A nanobody against a helical DUF465 protein

The site on this DUF465 domain-containing protein from Desulfarculaceae poses a problem of mixed chemistry. Its helices display leucine, isoleucine and alanine among glutamine, glutamate, lysine and arginine. A binder must cover the nonpolar surface without stranding the polar groups beside it.

Target sequence: MEQQDLALLERLVAENDELAQLWKQHQELETALEGFNHRVYLSSEEQLERKRLQKIKLAGRDRIEAILAEHRRQNGQDR

Starting nanobody: QVQLQESGGGLVQAGDSLRLSCAASGRTFSIFGMGWFRQAPGKEREFVAASASKTYYADSVKGRFTISRNNAKNTVYLQMNSLKPEDTAVYYCVASLGVVLSPSDFLSEFSYWGQGTQVTVSS

Here is the predicted structure of the unmutated complex.
Amino acid sequence: MEQQDLALLERLVAENDELAQLWKQHQELETALEGFNHRVYLSSEEQLERKRLQKIKLAGRDRIEAILAEHRRQNGQDR
Amino acid sequence: QVQLQESGGGLVQAGDSLRLSCAASGRTFSIFGMGWFRQAPGKEREFVAASASKTYYADSVKGRFTISRNNAKNTVYLQMNSLKPEDTAVYYCVASLGVVLSPSDFLSEFSYWGQGTQVTVSS
């Protein structure tokens, strides 16, 4: 995520509950996925869960970006 | 990693009330929606109620069932009043780690499902 987007995101989470929940979840998923990256061995079930969490993280990021894009459209910010 | 445990099912008479509970445990992340589906013998699984961005009810249960949620405990409840024999089904708890904008969004791979609890309503 670009620095301009991160700055806007951090400002908007104070006034948008969906965005705040998405951002909190994104950080939780990053922590969990980094935990998998430190493992030498993952069971078949753990590998499936890692892939599921990666997909959830991507979908959440896409939703965050859509919210930021809508905000820029409504406020005329050049992005 | 997310596990759902339903409770509160059982055998009751028509007109009775029953309260289902479902708690999420294990490695829990922010959950965007929780809800209930049900499946009667010989029928497809159908949506019942959900607490997500909005509260949703199937038409067949509106006015009789009330969903509520304790987000701090990752727990959802289904208060079922004025039960009818047609409500007989296995009730499944569902939780979505994806954004839920309609009941069909629970059918994605971002959802976790409980094992189900039997509700039987005799006349």
């Amino acid at each position: 995520m670009e620095q301009q987007d991160l700055a806007l995101l951090e400002r908007l989470v104070a006034e948008n509950d969906e965005l705040a929940q998405l951002w909190k979840q994104h950080q939780e998923l990053e922590t969990a996925l980094e935990g998998f990256n430190h493992r030498v061995y993952l069971s078949s079930e753990e590998q499936l869960e890692r892939k599921r969490l990666q997909k959830i993280k991507l979908a959440g990021r896409d939703r965050i970006e859509a919210i930021l894009a809508e905000h820029r459209r409504q406020n005329g910010q050049d992005r | 990693q997310v596990q759902l445990q339903e409770s509160g099912g059982g055998l009751v008479q028509a007109g009775d009330s029953l309260r289902l509970s479902c708690a999420a445990s294990g490695r829990t992340f922010s959950i965007f929606g929780m809800g209930w589906f049900r499946q009667a013998p010989g029928k497809e699984r159908e949506f019942v109620a959900a607490s997500a961005s909005k509260t949703y009810y199937a038409d067949s249960v509106k006015g009789r069932f009330t969903i509520s949620r304790n987000n701090a405990k990752n727990t959802v409840y289904l208060q079922m009043n004025s039960l009818k024999p047609e409500d007989t089904a296995v009730y499944y708890c569902v939780a979505s780690l994806g954004v839920v904008l309609s009941p069909s969004d629970f059918l994605s791979e971002f959802s976790y499902w409980g094992q189900g609890t039997q509700v039987t309503v005799s006349s």

All structures here, and all verdicts on whether a swap strengthens, weakens or preserves binding, come from computation rather than measurement. Numbering is sequential along each chain. Swaps are always in the binder, and each mutant is built on and compared with the template, the best design so far.

Initially, binder CDR1 lies along the target's Gln21 to Ala32, with Phe29 reaching target Glu28, Leu29, Ala32 and Leu53. CDR3 mainly meets the target's Glu49 to Ala59.

The combination p.Ser30Val + p.Phe110Tyr + p.Ser111Gly is predicted to make the nanobody bind better. In CDR1, Val30 gives up serine's side-chain hydrogen bond to target Glu28, keeps the backbone bonds to Gln25 and Glu28, and extends its packing to Gln21 and Lys24, whose carbon stems plausibly suit a nonpolar neighbor. In CDR3, Tyr110 and Gly111 keep their predecessors' contacts. No swap can be credited alone, and all three enter the template.

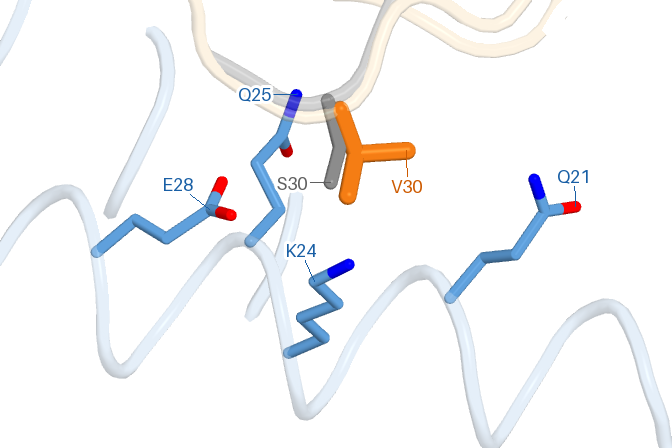
The p.Ser30Val site beside target Gln21, Lys24, Gln25 and Glu28, with the old side chain gray, the new one orange and target residues blue. The close-ups each come from a single predicted structure, whose polar contacts are dashed; the discussion ignores those that don't recur across predictions.

Predicted binding under p.Val30Ala + p.Leu101Phe is severely impaired, and no reliable pose emerges. Alanine lacks the methyl branches that valine lays against target Gln21, Lys24 and Gln25. Leu101 in CDR3 has no stable contact to lose, though phenylalanine could disturb its loop.

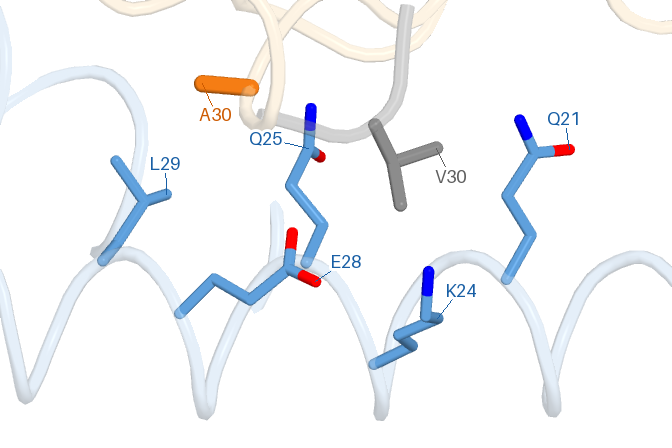
The p.Val30Ala site with target Gln21, Lys24, Gln25 and Glu28.

In the model, p.Phe32Ala + p.Tyr112Gln is strongly unfavorable to binding, leaving the complex poorly defined. The swaps remove a CDR1 ring resting on target Gln21 and Leu22, and a CDR3 tyrosine that hydrogen-bonds to target Glu49 and lies against Arg52. Either loss could be responsible.

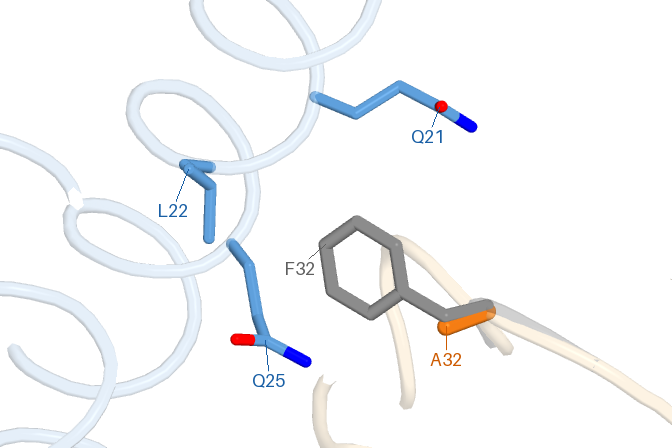
The p.Phe32Ala site, overlaid on the template's pose, with target Gln21, Leu22 and Gln25.

Relative to the template, p.Val30Ala + p.Gly98Ile is expected to disfavor complex formation greatly. Position 30 is trimmed again, while a branched side chain replaces a CDR3 glycine that makes no lasting contact. Without a dependable pose, their effects cannot be separated.

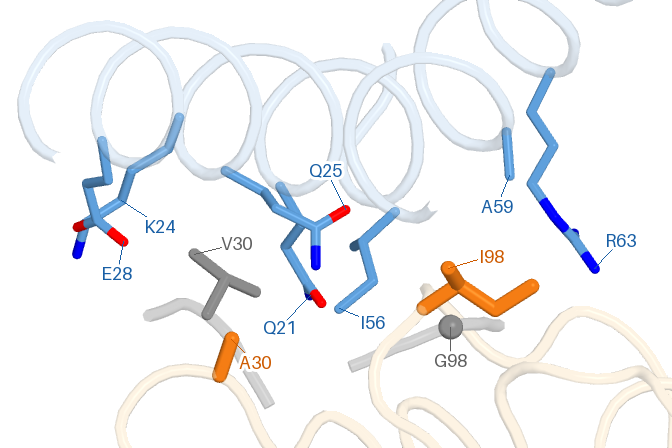
The p.Val30Ala + p.Gly98Ile sites with target Gln21, Lys24, Gln25, Glu28, Ile56 and Ala59.

For p.Val30Ala + p.Gly98Ile + p.Leu101Phe, computed binding is judged far worse, again with no settled pose. Extra bulk in CDR3 does not rescue this mutant, and the recurring loss of Val30 becomes the natural suspect.

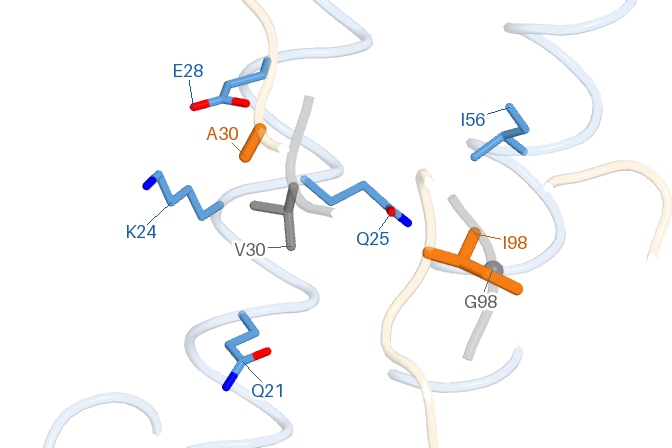
The p.Val30Ala and p.Gly98Ile sites with target Gln21, Lys24, Gln25, Glu28 and Ile56.

The pair p.Phe32Met + p.Gly98Ile makes the modelled nanobody bind better. Flexible Met32 keeps target Gln21 and Leu22 and adds Gln25. Ile98 now covers target Ile56 and Ala59, a natural match of aliphatic surfaces. Binder Val99 gains target Arg63, and Tyr110 and Tyr112 make new contacts with Arg52, while Tyr110 leaves Ala59. Binder Glu109 loses its salt bridge to target Lys55 and its backbone bond to Arg52. Ile98 is thus acceptable alongside Val30 and Met32, and both swaps join the template.

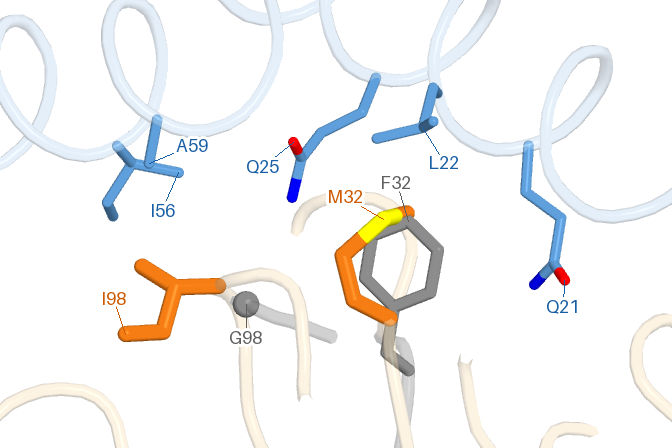
The p.Phe32Met + p.Gly98Ile sites with target Gln21, Leu22, Gln25, Ile56 and Ala59.

Under p.Phe29Trp + p.Glu109Asp, predicted binding is greatly impaired. Trp29 meets the same target residues as phenylalanine, and Asp109 makes a backbone hydrogen bond to target Arg52, which glutamate only grazes. The contacts do not explain the decline.

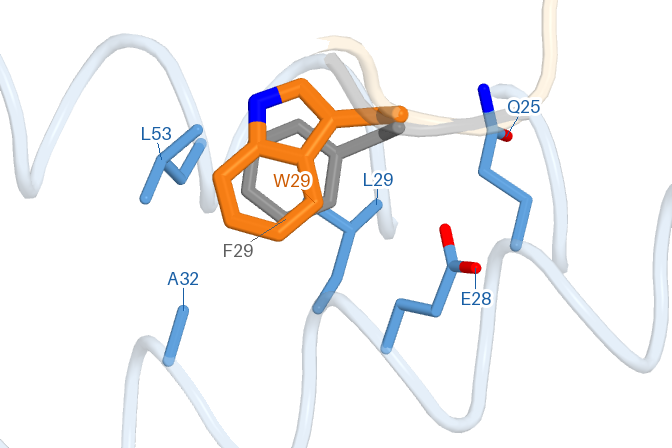
The p.Phe29Trp site with target Glu28, Leu29, Ala32 and Leu53.

It seems from the prediction that p.Ile31Gln + p.Met32Asp + p.Leu97Tyr is very unfavorable to binding, and no credible pose results. Ile31 in CDR1 has little contact to lose. Aspartate, however, brings a charge to where Met32 covers target Leu22, and tyrosine may crowd the spot where CDR3 Leu97 meets target Ile56 and bonds through its backbone to Gln25.

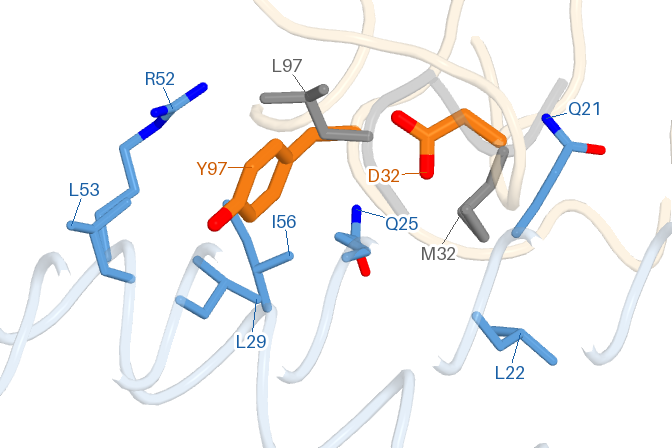
The p.Leu97Tyr and p.Met32Asp sites, overlaid on the template's pose, with target Gln21, Leu22, Gln25 and Ile56.

Compared with the template, p.Val100Pro + p.Gly111Ser is predicted to favor complex formation. Neither CDR3 position holds a steady target contact before or after, so the contacts offer no explanation. Introducing proline and replacing glycine both restrict a backbone, which might help organize the loop. Both swaps are carried forward, restoring the original serine at 111.

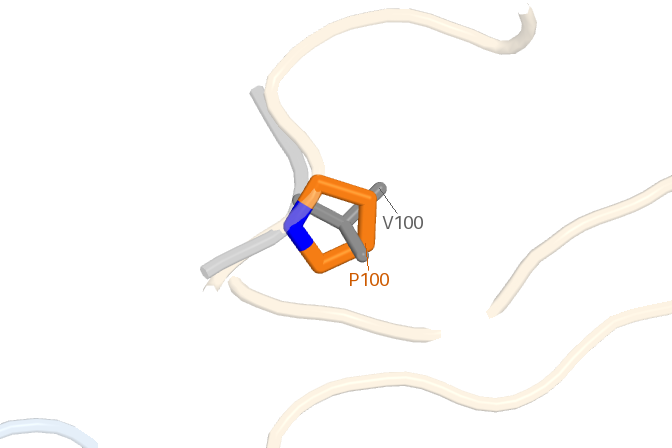
The p.Val100Pro site, with no target residue near enough to be drawn.

The p.Val30Ala + p.Glu109Asp mutant is judged far worse in modelled binding. Ala30 only brushes target Gln25 and Glu28, without valine's packing or backbone bonds, and the template's hydrogen bond from framework Asn71 to target Gln21 disappears. Position 109 stays marginal, so a loosened CDR1 is the likelier cause.

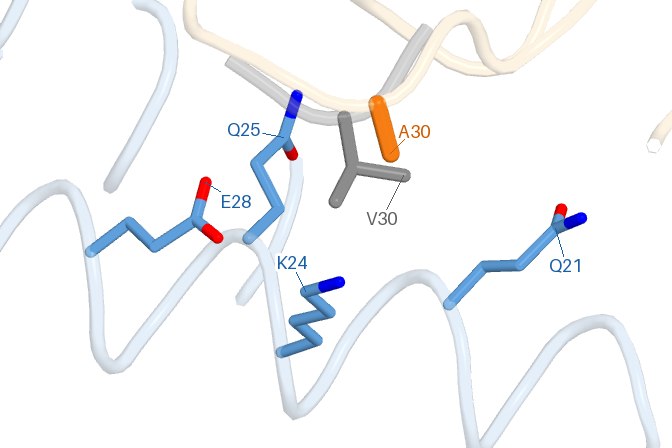
The p.Val30Ala site with target Gln21, Lys24, Gln25 and Glu28.

Introducing p.Leu97Ala + p.Ile98Phe is expected to make the nanobody bind much worse. Ala97 retains target Gln25 and Ile56, but Phe98 keeps only Ala59. The pose shifts: binder Gln1 and Arg27 engage target Glu49, while Phe29 loses target Leu53 and Val30 loses target Gln21 and Lys24. The new polar contacts apparently fail to repay the lost packing.

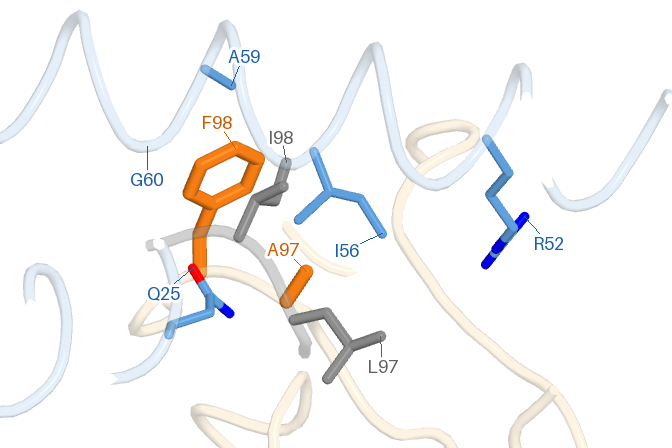
The p.Ile98Phe and p.Leu97Ala sites with target Gln25, Arg52, Ile56 and Ala59.

Computed binding under p.Phe29Trp + p.Val30Trp is impaired. Trp30 takes over much of Phe29's place, against target Glu28, Leu29 and Leu53, and hydrogen-bonds to Glu28, while Trp29 is left with target Lys24. Binder Ile31 gains a backbone bond to target Gln21 as Asn71 loses its own bond there. The loop seems to accommodate two indoles only by rearranging.

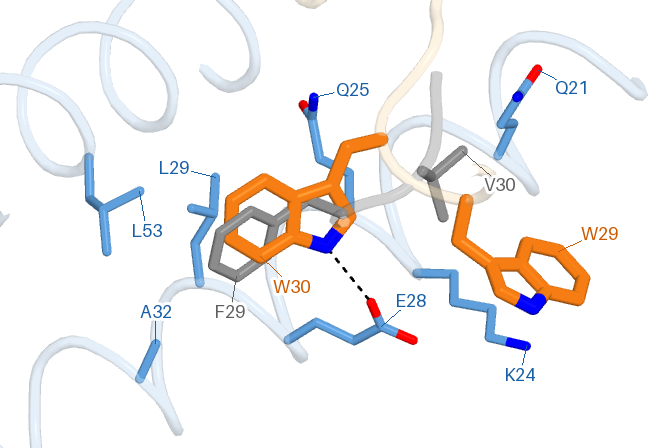
The p.Val30Trp and p.Phe29Trp sites with target Lys24, Gln25, Glu28, Leu29 and Leu53.

Placed in the template, p.Val30Trp + p.Tyr110Ile appears highly unfavorable to predicted binding, and the pose becomes uncertain. With Phe29 present, Trp30 may lack the room it found before. Isoleucine also removes the broad ring that Tyr110 spreads over target Arg52, Lys55 and Ile56.

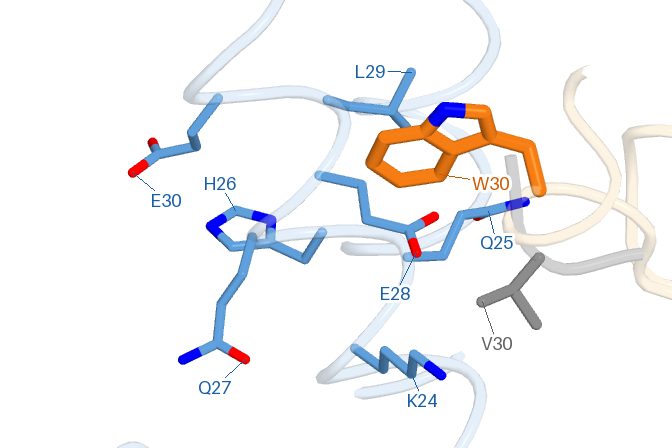
The p.Val30Trp site, overlaid on the template's pose, with target Lys24, Gln25, Glu28 and Leu29.

The set p.Phe29Tyr + p.Val99Asp + p.Leu101Trp is modelled to disfavor complex formation sharply, with no trustworthy pose. Tyr29 would bring a hydroxyl toward target Leu29 and Leu53. Asp99 replaces valine's packing on target Arg63 with a charge that might pair with it, and Trp101 enlarges a residue that hardly reaches that arginine. The blame cannot be apportioned.

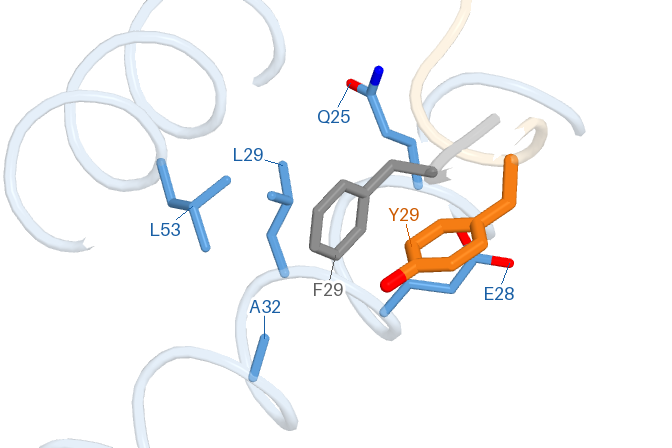
The p.Phe29Tyr site, overlaid on the template's pose, with target Glu28, Leu29, Ala32 and Leu53.

With p.Val30Ala + p.Ser53Ile, predicted binding is judged worse. Ala30 keeps its backbone bonds and its packing on target Lys24 and Gln25, but both it and binder Asn71 lose target Gln21. In CDR2, Ile53 rests on target Glu18, which serine scarcely reaches. That contact may soften the loss, which is milder than in the other Ala30 mutants.

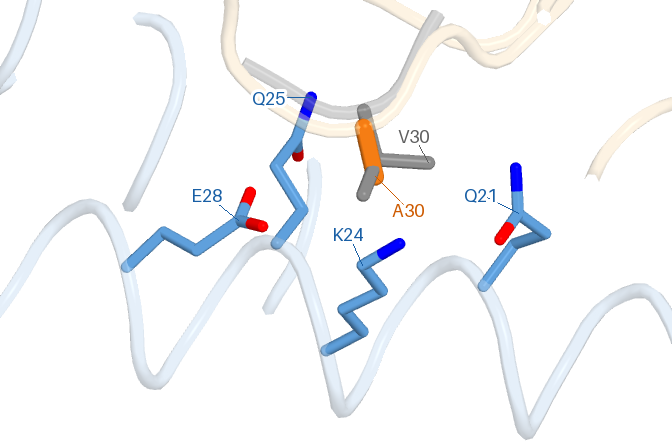
The p.Val30Ala site with target Gln21, Lys24, Gln25 and Glu28.

The pair p.Leu97Ser + p.Tyr110Asn is predicted to make the nanobody bind far worse, and no convincing complex forms. Both original residues cover target Ile56, and their small polar replacements probably leave that hydrophobic surface poorly matched.

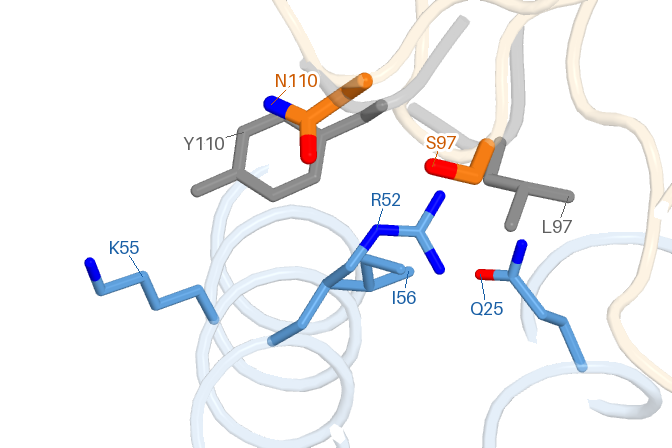
The p.Tyr110Asn and p.Leu97Ser sites, overlaid on the template's pose, with target Gln25, Arg52, Lys55 and Ile56.

Modelled binding under p.Phe29Trp + p.Ile98Tyr is heavily impaired, without a well-defined pose. Larger rings replace the side chains fitted to target Leu29 and Leu53 and to target Ile56 and Ala59. Crowding is a plausible cause at either position.

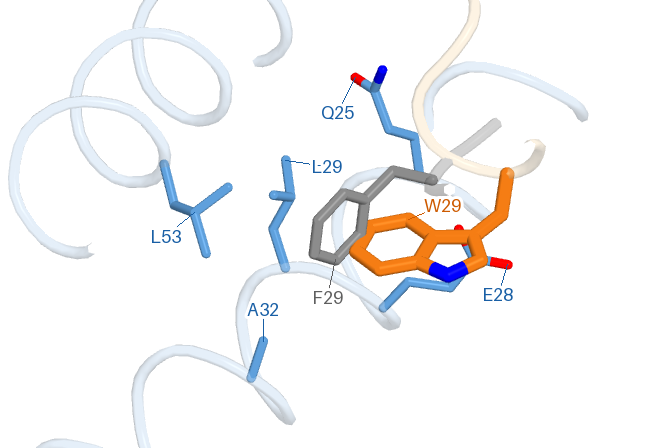
The p.Phe29Trp site, overlaid on the template's pose, with target Glu28, Leu29, Ala32 and Leu53.

The best design overall carries p.Ser30Val + p.Phe32Met + p.Gly98Ile + p.Val100Pro + p.Phe110Tyr. It is predicted to bind far better than the starting nanobody, through a confidently modelled interface.

Final nanobody: QVQLQESGGGLVQAGDSLRLSCAASGRTFVIMGMGWFRQAPGKEREFVAASASKTYYADSVKGRFTISRNNAKNTVYLQMNSLKPEDTAVYYCVASLIVPLSPSDFLSEYSYWGQGTQVTVSS

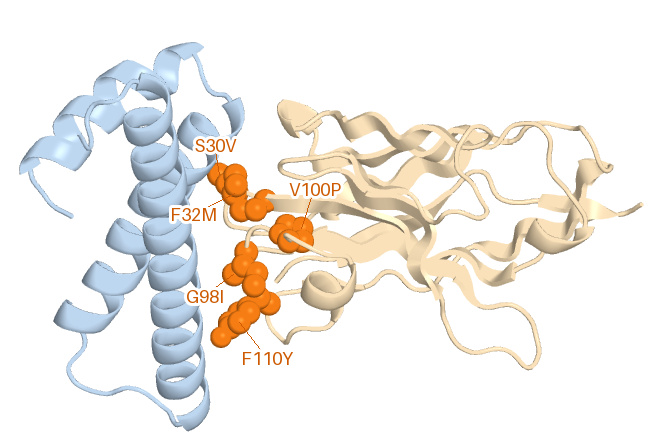
The whole final complex, with the target pale blue, the binder pale orange and side chains that differ from the start as orange spheres.

For this target, the predictions favor closely fitted nonpolar side chains supported by hydrogen bonds. In CDR1 they favor Phe29 against target Leu29, Ala32 and Leu53; Val30 against target Gln21, Lys24 and Gln25, with backbone bonds to Gln25 and Glu28; and Met32 over target Leu22. In CDR3 they favor aliphatic Leu97 and Ile98 on target Ile56, Val99 on target Arg63, and an aromatic ring at 110 along target Arg52, Lys55 and Ile56. Binder Asn71 and Tyr112 supply hydrogen bonds to target Gln21 and Arg52 respectively, and Pro100 with Ser111 may help indirectly.

The predictions argue against alanine or tryptophan at binder position 30, larger rings at 29, aromatics at 98, and smaller or polar residues at 32, 97 and 110. Because every mutant combines swaps, these preferences are inferences from combinations and remain untested one at a time.